# Fitting a helical minibinder to an FeS cluster biogenesis protein

How can helices grip a surface that combines oily side chains, exposed backbone and glycine-rich loops? Nonpolar groups need a close fit, while polar groups need partners to replace the water they lose. Here a 91-residue minibinder meets that problem on a bacterial FeS cluster biogenesis domain-containing protein.

Target sequence: MFTITETAQKQIKEFFKDKELKPIRVFLNQGGCCGPQMALGLDDKKENDSVFKVDGVQYLIDKRLLIQVQPISVDYETNGFIVSSNLKFNSGCSSCGSTGGSCC

Starting binder: SSPRAFLAALGHSSRDARALMRILRKVARGERISSRDRRILRRIARKVRRYGRRHGLSRSQRNFLRLVEGLIREPSPRLADAIELQMHNQQ

Predicted structure:
């Protein structure tokens, strides 16, 4: 299951205002010391993708990843996109969360 | 909505913003980054971490930091695009 808020949809369309429209890929960034995170990027459709078309934009996610992390929700806050998922990733810095997340 | 505005909110100069965008364009084209490029990215990440210690980071700002850390570790066009998308800000 994949959802995207109206606020996030607006920001995606604004992002493509001056650019060629491309599919948005939801993927897992292996990141730094705090473990993997869900992120948004640009990509072409691949065979193993689930495709969600919302307001003229295609959102791609690998089918195996979707099964692991669904439901996926994309939102936009004051200064950026937030991708939420059901599967919590174990952060190697769990002890620093109470102090404002300074470990990374 | 510009990368300069996003980075300015985190205490970065126009010079830092131009340097980041230059590096992101190189990576998006599939080019390898230099030792100097990596030092610039590390400096940007350090400034973001310093800003966060003083003011806290929003979830989206933390996501930006983690994407930059990912790019330093293993540059890829997907990560460069992700960073540019993450910096999309309507002020």
């Amino acid at each position: 299951m994949f959802t995207i808020t109206e606020t996030a949809q607006k920001q995606i369309k604004e992002f493509f205002k001056d650019k060629e429209l491309k599919p948005i890929r939801v993927f897992l960034n292996q990141g730094g010391c705090c473990g993997p995170q869900m992120a948004l990027g640009l990509d072409d459709k691949k065979e193993n993708d689930s495709v969600f078309k919302v307001d003229g934009v295609q959102y791609l996610i690998d089918k195996r990843l979707l099964i692991q992390v669904q439901p996926i929700s994309v939102d936009y806050e004051t200064n950026g996109f937030i991708v939420s998922s059901n599967l919590k990733f174990n952060s190697g810095c769990s002890s620093c969360g109470s102090t404002g997340g300074s470990c990374c | 909505s510009s990368p300069r505005a996003f980075l300015a909110a985190l205490g970065h100069s126009s010079r830092d913003a131009r340097a980041l965008m230059r590096i992101l364009r190189k990576v998006a084209r599939g080019e390898r980054i230099s030792s100097r490029d990596r030092r610039i990215l590390r400096r940007i990440a350090r400034k973001v971490r310093r800003y966060g210690r003083r003011h806290g980071l929003s979830r989206s700002q933390r996501n930006f930091l983690r994407l930059v850390e990912g790019l330093i570790r293993e540059p890829s066009p997907r990560l460069a695009d992700a960073i540019e998308l993450q910096m999309h800000n309507q002020q």

All structures and binding effects here are computed estimates, not measurements, and await experimental testing. Each round mutates the template, the best design so far. Residues belong to the binder unless marked as the target's.

## Round 1: tryptophan in place of Asn63, phenylalanine in place of Ala82

This variant is predicted to lose much of its affinity. Ala82 on helix 5 rests against target Phe27, while Asn63 on helix 4 grazes the target's strands. The variant cannot be placed reliably, perhaps because one or both rings lack room.

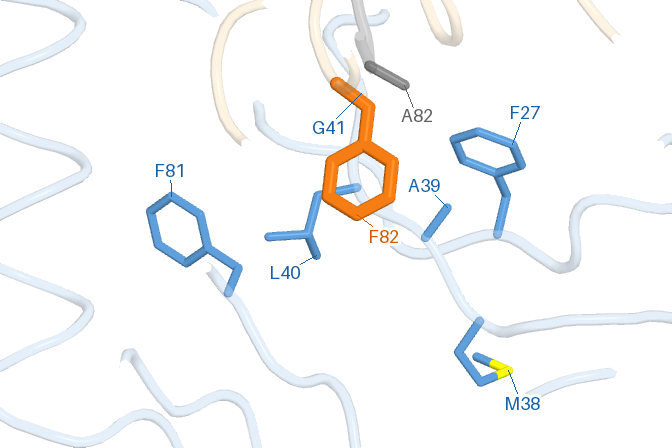
Phenylalanine in place of Ala82 near target Phe27, with the old side chain gray, the new one orange and target residues blue. Dashes in these pictures mark polar contacts in a single prediction; the discussion ignores those that don't recur across predictions.

## Round 2: tyrosine in place of Leu65, asparagine in place of Arg73, lysine in place of Arg78

Against the template, predicted binding is a tie, so nothing is kept. Lys78 still meets target Phe27, but loses both the salt bridge to target Asp43 and the close approach to positively charged target Arg25. Those effects may cancel. The other new residues only skim the target.

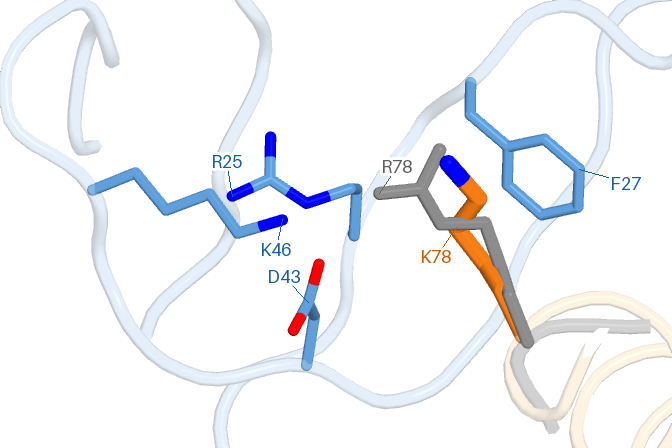
Lysine in place of Arg78, near target Arg25, Phe27 and Asp43.

## Round 3: proline in place of Asp81, leucine in place of Ala82, threonine in place of Asn89

The variant will presumably bind far more weakly. The original residues touch target Leu42, Phe27 and Asn79, respectively, and no dependable complex emerges after mutation. Proline may distort helix 5, and leucine may crowd alanine's site.

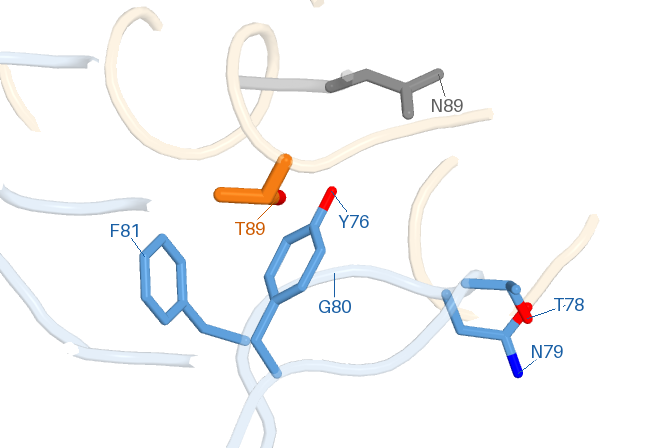
Threonine in place of Asn89, near target Tyr76 and Asn79.

## Round 4: aspartate in place of Leu79, serine in place of Gln90

Given these mutations, the model expects diminished binding. Leu79 covers target Phe27 and Asn29, whereas aspartate hardly reaches the ring, a poor partner for a carboxylate. Ser90 bonds to target Gln11 through its backbone but leaves target Glu14. Arg66 also loses its backbone hydrogen bond to target Asn29.

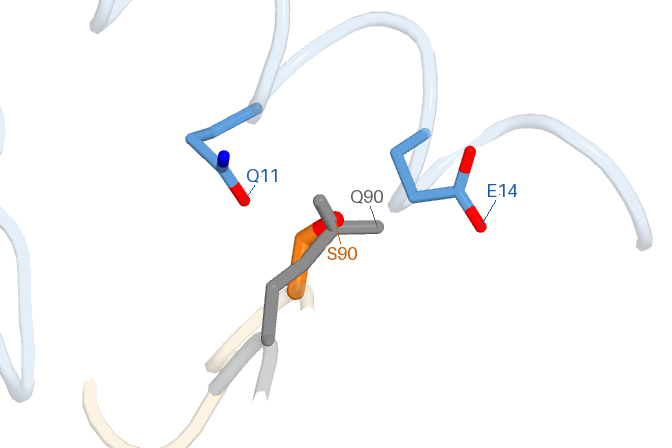
Serine in place of Gln90, near target Gln11 and Glu14.

## Round 5: valine in place of Arg66, glutamine in place of Leu79

For this mutant, computed binding is reduced. Valine retains the backbone bond to target Asn29 but cannot replace arginine's hydrogen bonds to the target backbone at Gly35 and Pro36. Gln79 bonds to target Asn29 but abandons target Phe27. Either loss could matter.

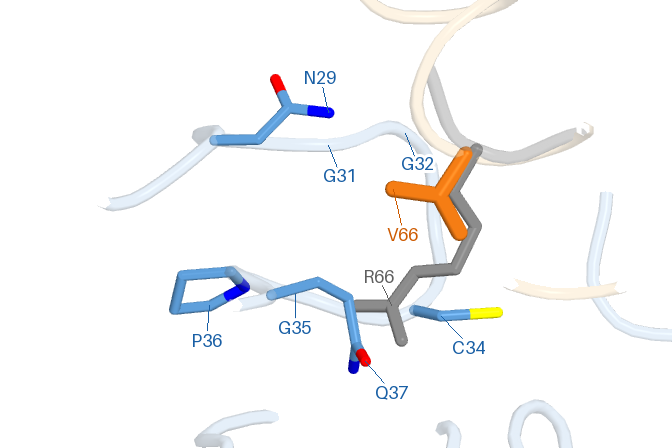
Valine in place of Arg66, near target Asn29, Gly35 and Pro36.

## Round 6: isoleucine in place of Asp81, threonine in place of His88

With this pair, the binder is predicted to hold the target far less firmly. Asp81 lies against target Leu42, while His88, just past helix 5, hydrogen-bonds to target Gln11 and leans on target Glu14 and Phe15. No convincing arrangement is found, possibly because threonine cannot fill the ring's role.

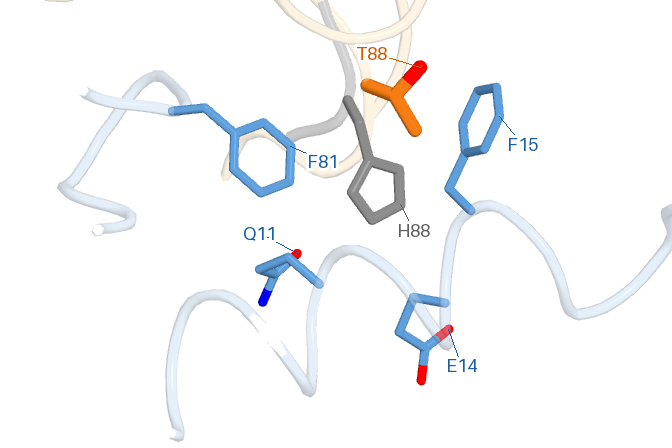
Threonine in place of His88, near target Gln11, Glu14 and Phe15.

## Round 7: phenylalanine in place of Arg78, lysine in place of Leu79

Affinity is expected to fall sharply. Both original residues contact target Phe27, and the variant has no trustworthy placement. Removing the salt bridge to target Asp43 while replacing a nonpolar contact with a charge is a plausible cause.

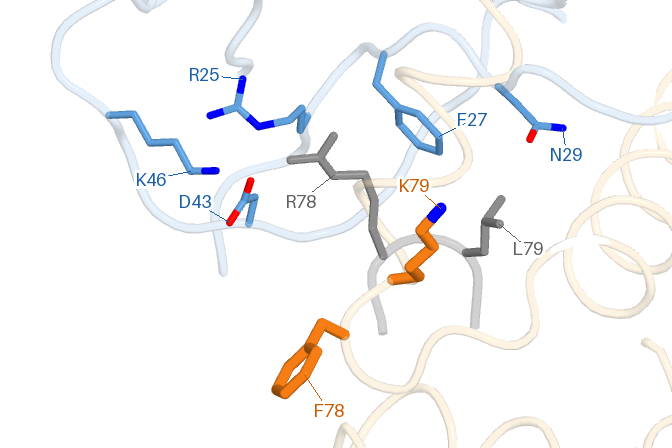
Phenylalanine in place of Arg78 and lysine in place of Leu79, overlaid on the template's pose near target Phe27 and Asp43.

## Round 8: isoleucine in place of Asn63, methionine in place of Leu67, phenylalanine in place of Leu85

In modelled binding, the advantage goes to the template. Phe85 keeps leucine's hydrophobic partners and adds target Gly41 and Leu42. Met67 trades target Asn29 for target Ala39, and position 63 stays marginal. However, Gln86 loses its hydrogen bond to the target Phe81 backbone, and Ser60 and Asp81 lose their packing, suggesting a disturbed fit.

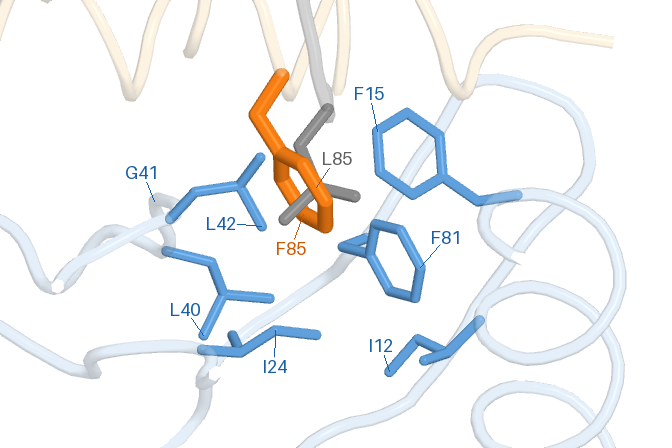
Phenylalanine in place of Leu85, near target Phe15, Leu40 and Phe81.

## Round 9: phenylalanine in place of both Leu67 and Leu79

Much weaker binding is expected of this variant. Both leucines sit against target Asn29, so paired rings may compete for space. Without a reliable complex, that remains a guess.

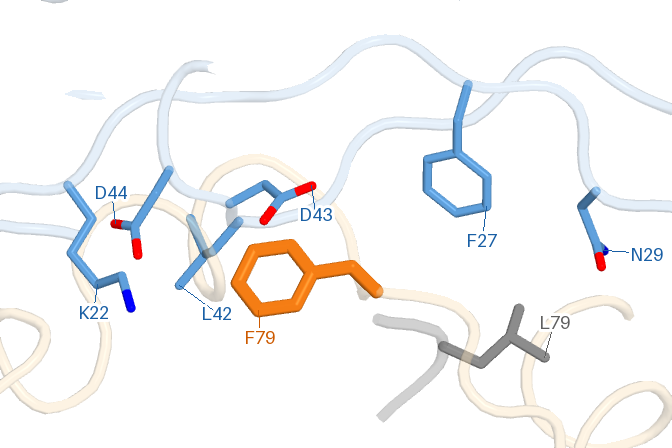
Phenylalanine in place of Leu79, overlaid on the template's pose near target Phe27 and Asn29.

## Round 10: leucine in place of Glu69, asparagine in place of Gln90

Here the model expects improved binding, and the variant becomes the template. Glu69 brushes target Gly32 and Cys33, whereas leucine brushes the target's terminal Cys104. Nearby, Leu65 now meets that cysteine and Arg66 meets target Cys34. Asn90 gives up glutamine's hydrogen bond to target Gln11. A less polar helix 4 may suit the cysteines, though neither mutation is tested alone.

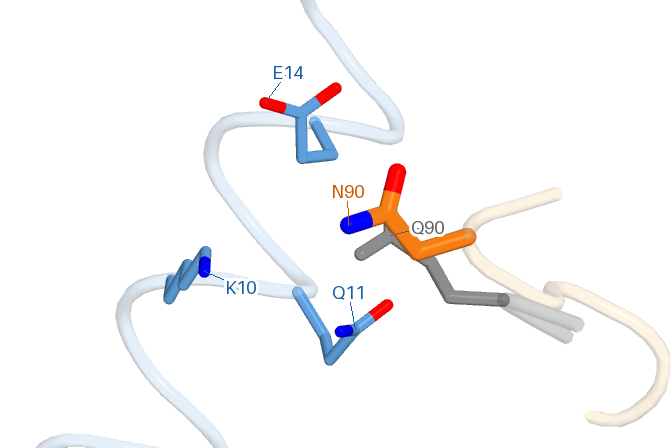
Asparagine in place of Gln90, near target Gln11 and Glu14.

## Round 11: valine in place of His12, methionine in place of Leu69, glutamine in place of Asn90

Predicted binding is preserved, and the template stays. Met69 and Arg49 engage target Cys104, Gln90 engages target Gln11 and Tyr76, and position 12 remains outside the interface. The contacts do not explain why these additions bring no gain.

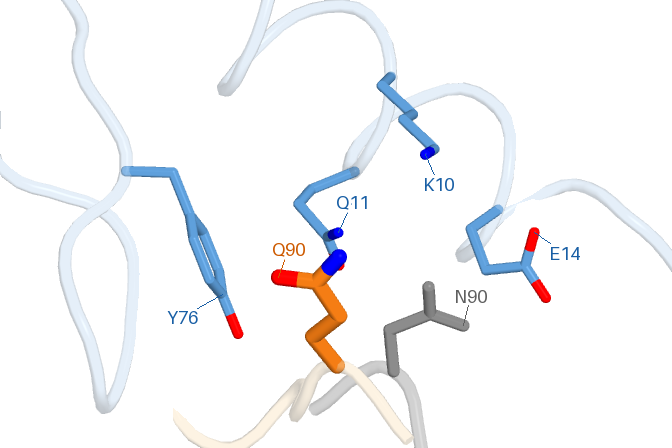
Glutamine in place of Asn90, near target Gln11 and Tyr76.

## Round 12: alanine in place of Ser60, methionine in place of Arg62

With these mutations, the modelled binder holds the target more firmly, and both are carried forward. Ala60 adds target Asn79 to serine's contact with target Gly80, while position 62 has no steady partner before or after. Alanine may fit snugly and stabilize helix 4, but its share of the gain is unknown.

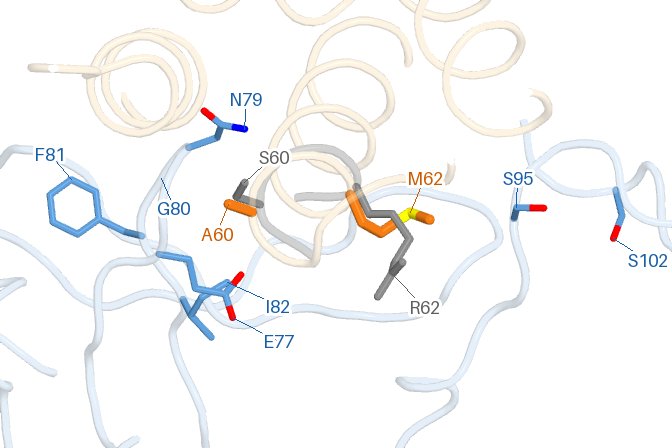
Alanine in place of Ser60 and methionine in place of Arg62, with target Asn79 and Gly80.

## Round 13: phenylalanine in place of Leu71, glutamine in place of Asn90, asparagine in place of Gln91

The variant is predicted to keep roughly the template's affinity and is not adopted. Gln90 settles against target Gln11, Asn91 loses a glancing contact with target Thr78, and position 71 stays off the target. These changes appear peripheral.

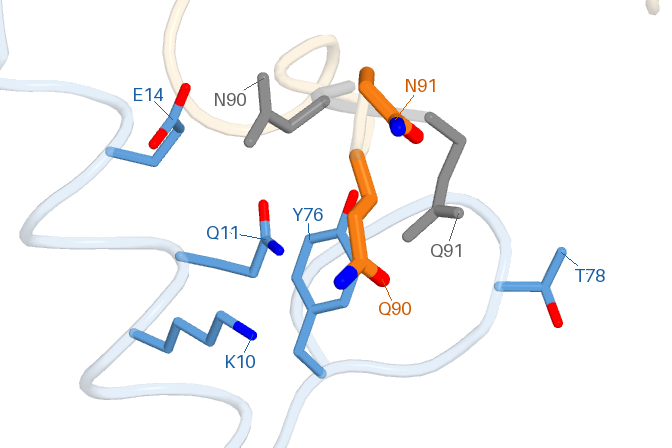
Glutamine in place of Asn90 and asparagine in place of Gln91, near target Gln11 and Thr78.

## Round 14: asparagine in place of both Arg59 and Asp81, glutamate in place of Asn89

The template has a large advantage in computed binding. Asn59 still touches target Ile82 but loses the salt bridge to target Glu77. Glu89 makes only light contacts, and its neighbor His88 loses its hydrogen bonds to target Gln11. A new bond from Asn81 to the target Leu42 backbone apparently cannot compensate.

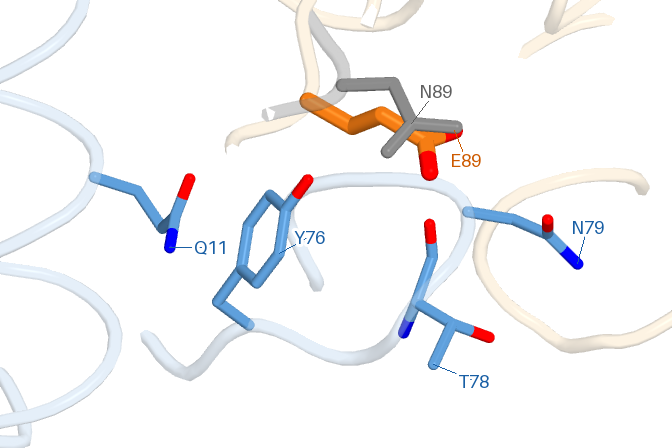
Glutamate in place of Asn89, near target Gln11, Tyr76 and Asn79.

## Round 15: valine in place of Arg73, tyrosine in place of Leu79

Binding is expected to be on par with the template, which is retained. Tyr79 preserves leucine's contacts with target Phe27 and Asn29 and hydrogen-bonds to the latter, so a ring can evidently fit here. Position 73 only grazes the target's glycine-rich loop either way.

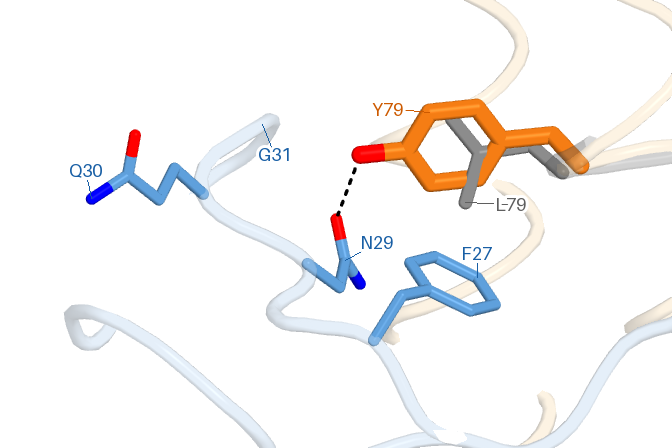
Tyrosine in place of Leu79, near target Phe27 and Asn29.

## Round 16: histidine in place of Phe6, isoleucine in place of Ala60, threonine in place of Arg66

Given this set, the model expects greatly diminished binding. Thr66 keeps target Gln37 but loses the hydrogen bonds to target Asn29, Cys34 and Gly35. Ile60 shifts from target Asn79 toward target Ile82, and Asn63 loses its bond to the target Phe81 backbone. His6 keeps phenylalanine's contact with target Asn79, making helix 4 the likelier source of trouble.

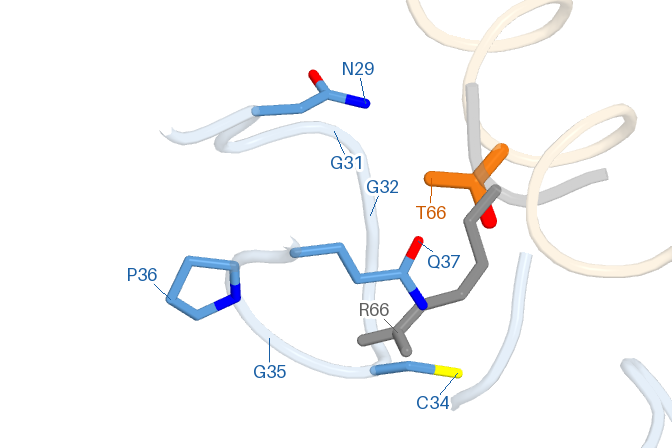
Threonine in place of Arg66, near target Asn29, Cys34 and Gly35.

## Round 17: tyrosine in place of Arg59, arginine in place of both Gln86 and His88

This mutant's predicted binding is severely reduced. The original residues bond to target Glu77, the target Phe81 backbone and target Gln11, respectively. No credible complex remains, plausibly because these polar anchors are all disturbed together.

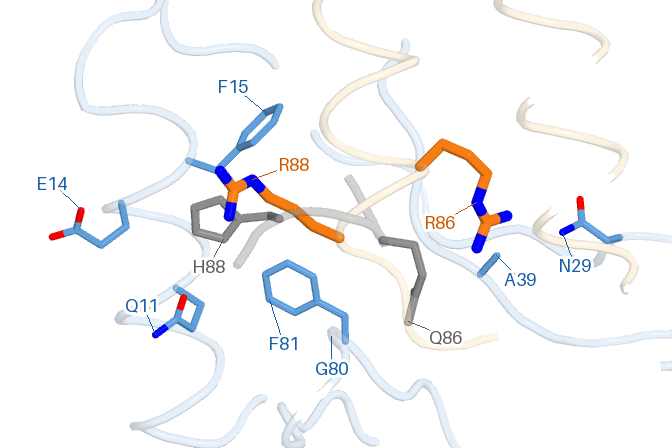
Arginine in place of Gln86 and His88, near target Gln11, Phe15 and Phe81.

## Round 18: methionine in place of Asn63, phenylalanine in place of Leu85, glutamine in place of Asn90

So altered, the binder is expected to grip far less firmly. Met63 touches target Ala39 but forfeits the hydrogen bond to the target Phe81 backbone. Phe85 adds target Ile24 and Leu42, and Gln90 makes little contact. As in round 8, extra hydrophobic contact seems not to repay a lost bond to that backbone.

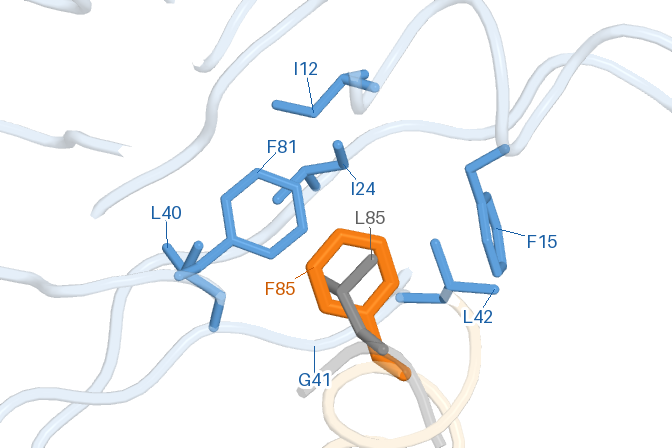
Phenylalanine in place of Leu85, near target Phe15, Ile24 and Leu42.

## Round 19: methionine in place of Leu69, phenylalanine in place of Leu71, asparagine in place of Glu74

This variant is predicted to gain affinity and becomes the template. Met69, like leucine, rests on target Cys104, now joined by Arg49 from helix 3. Positions 71 and 74 have no steady target contact before or after. Because the Arg49 contact also appears in rounds that bring no gain, the cause is unresolved.

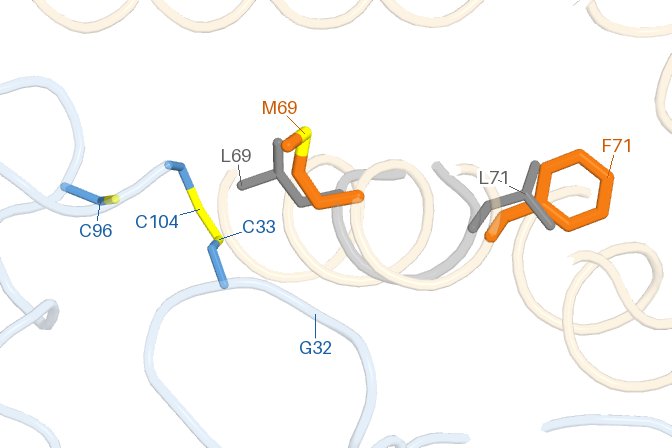
Methionine in place of Leu69 and phenylalanine in place of Leu71, with target Cys96 and Cys104.

## The resulting design

The round 19 variant is the best overall, with a confidently modelled interface and far better predicted binding than the start. It carries Ala60, Met62, Met69, Phe71, Asn74 and Asn90.

Final binder: SSPRAFLAALGHSSRDARALMRILRKVARGERISSRDRRILRRIARKVRRYGRRHGLSRAQMNFLRLVMGFIRNPSPRLADAIELQMHNNQ

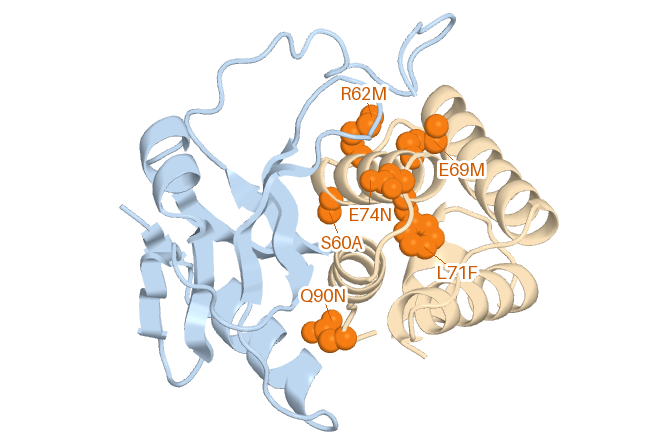
The final complex, with the target pale blue, the binder pale orange and side chains that differ from the start as orange spheres.

## What this target wants

On helix 5, the predictions favor closely fitted packing: a small Ala82 and leucine or tyrosine at 79 against target Phe27, and Leu85 among target Phe15, Leu40 and Phe81.

Around that patch they favor polar anchors. Arg66 reaches the backbone of the target's glycine-rich loop, Asn63 and Gln86 bond to the target Phe81 backbone, His88 bonds to target Gln11, and Arg59 pairs with target Glu77. Helix 4 fares best with alanine at 60 and nonpolar residues facing the target's tail, where Met62 finally meets target Cys96 and Met69 meets target Cys104.

Because the mutations come in groups, these individual preferences are inferences. With that caution, the predictions argue against extra bulk at 82 or 85, charge at 79, proline within helix 5, and trading the polar anchors for additional hydrophobic contact.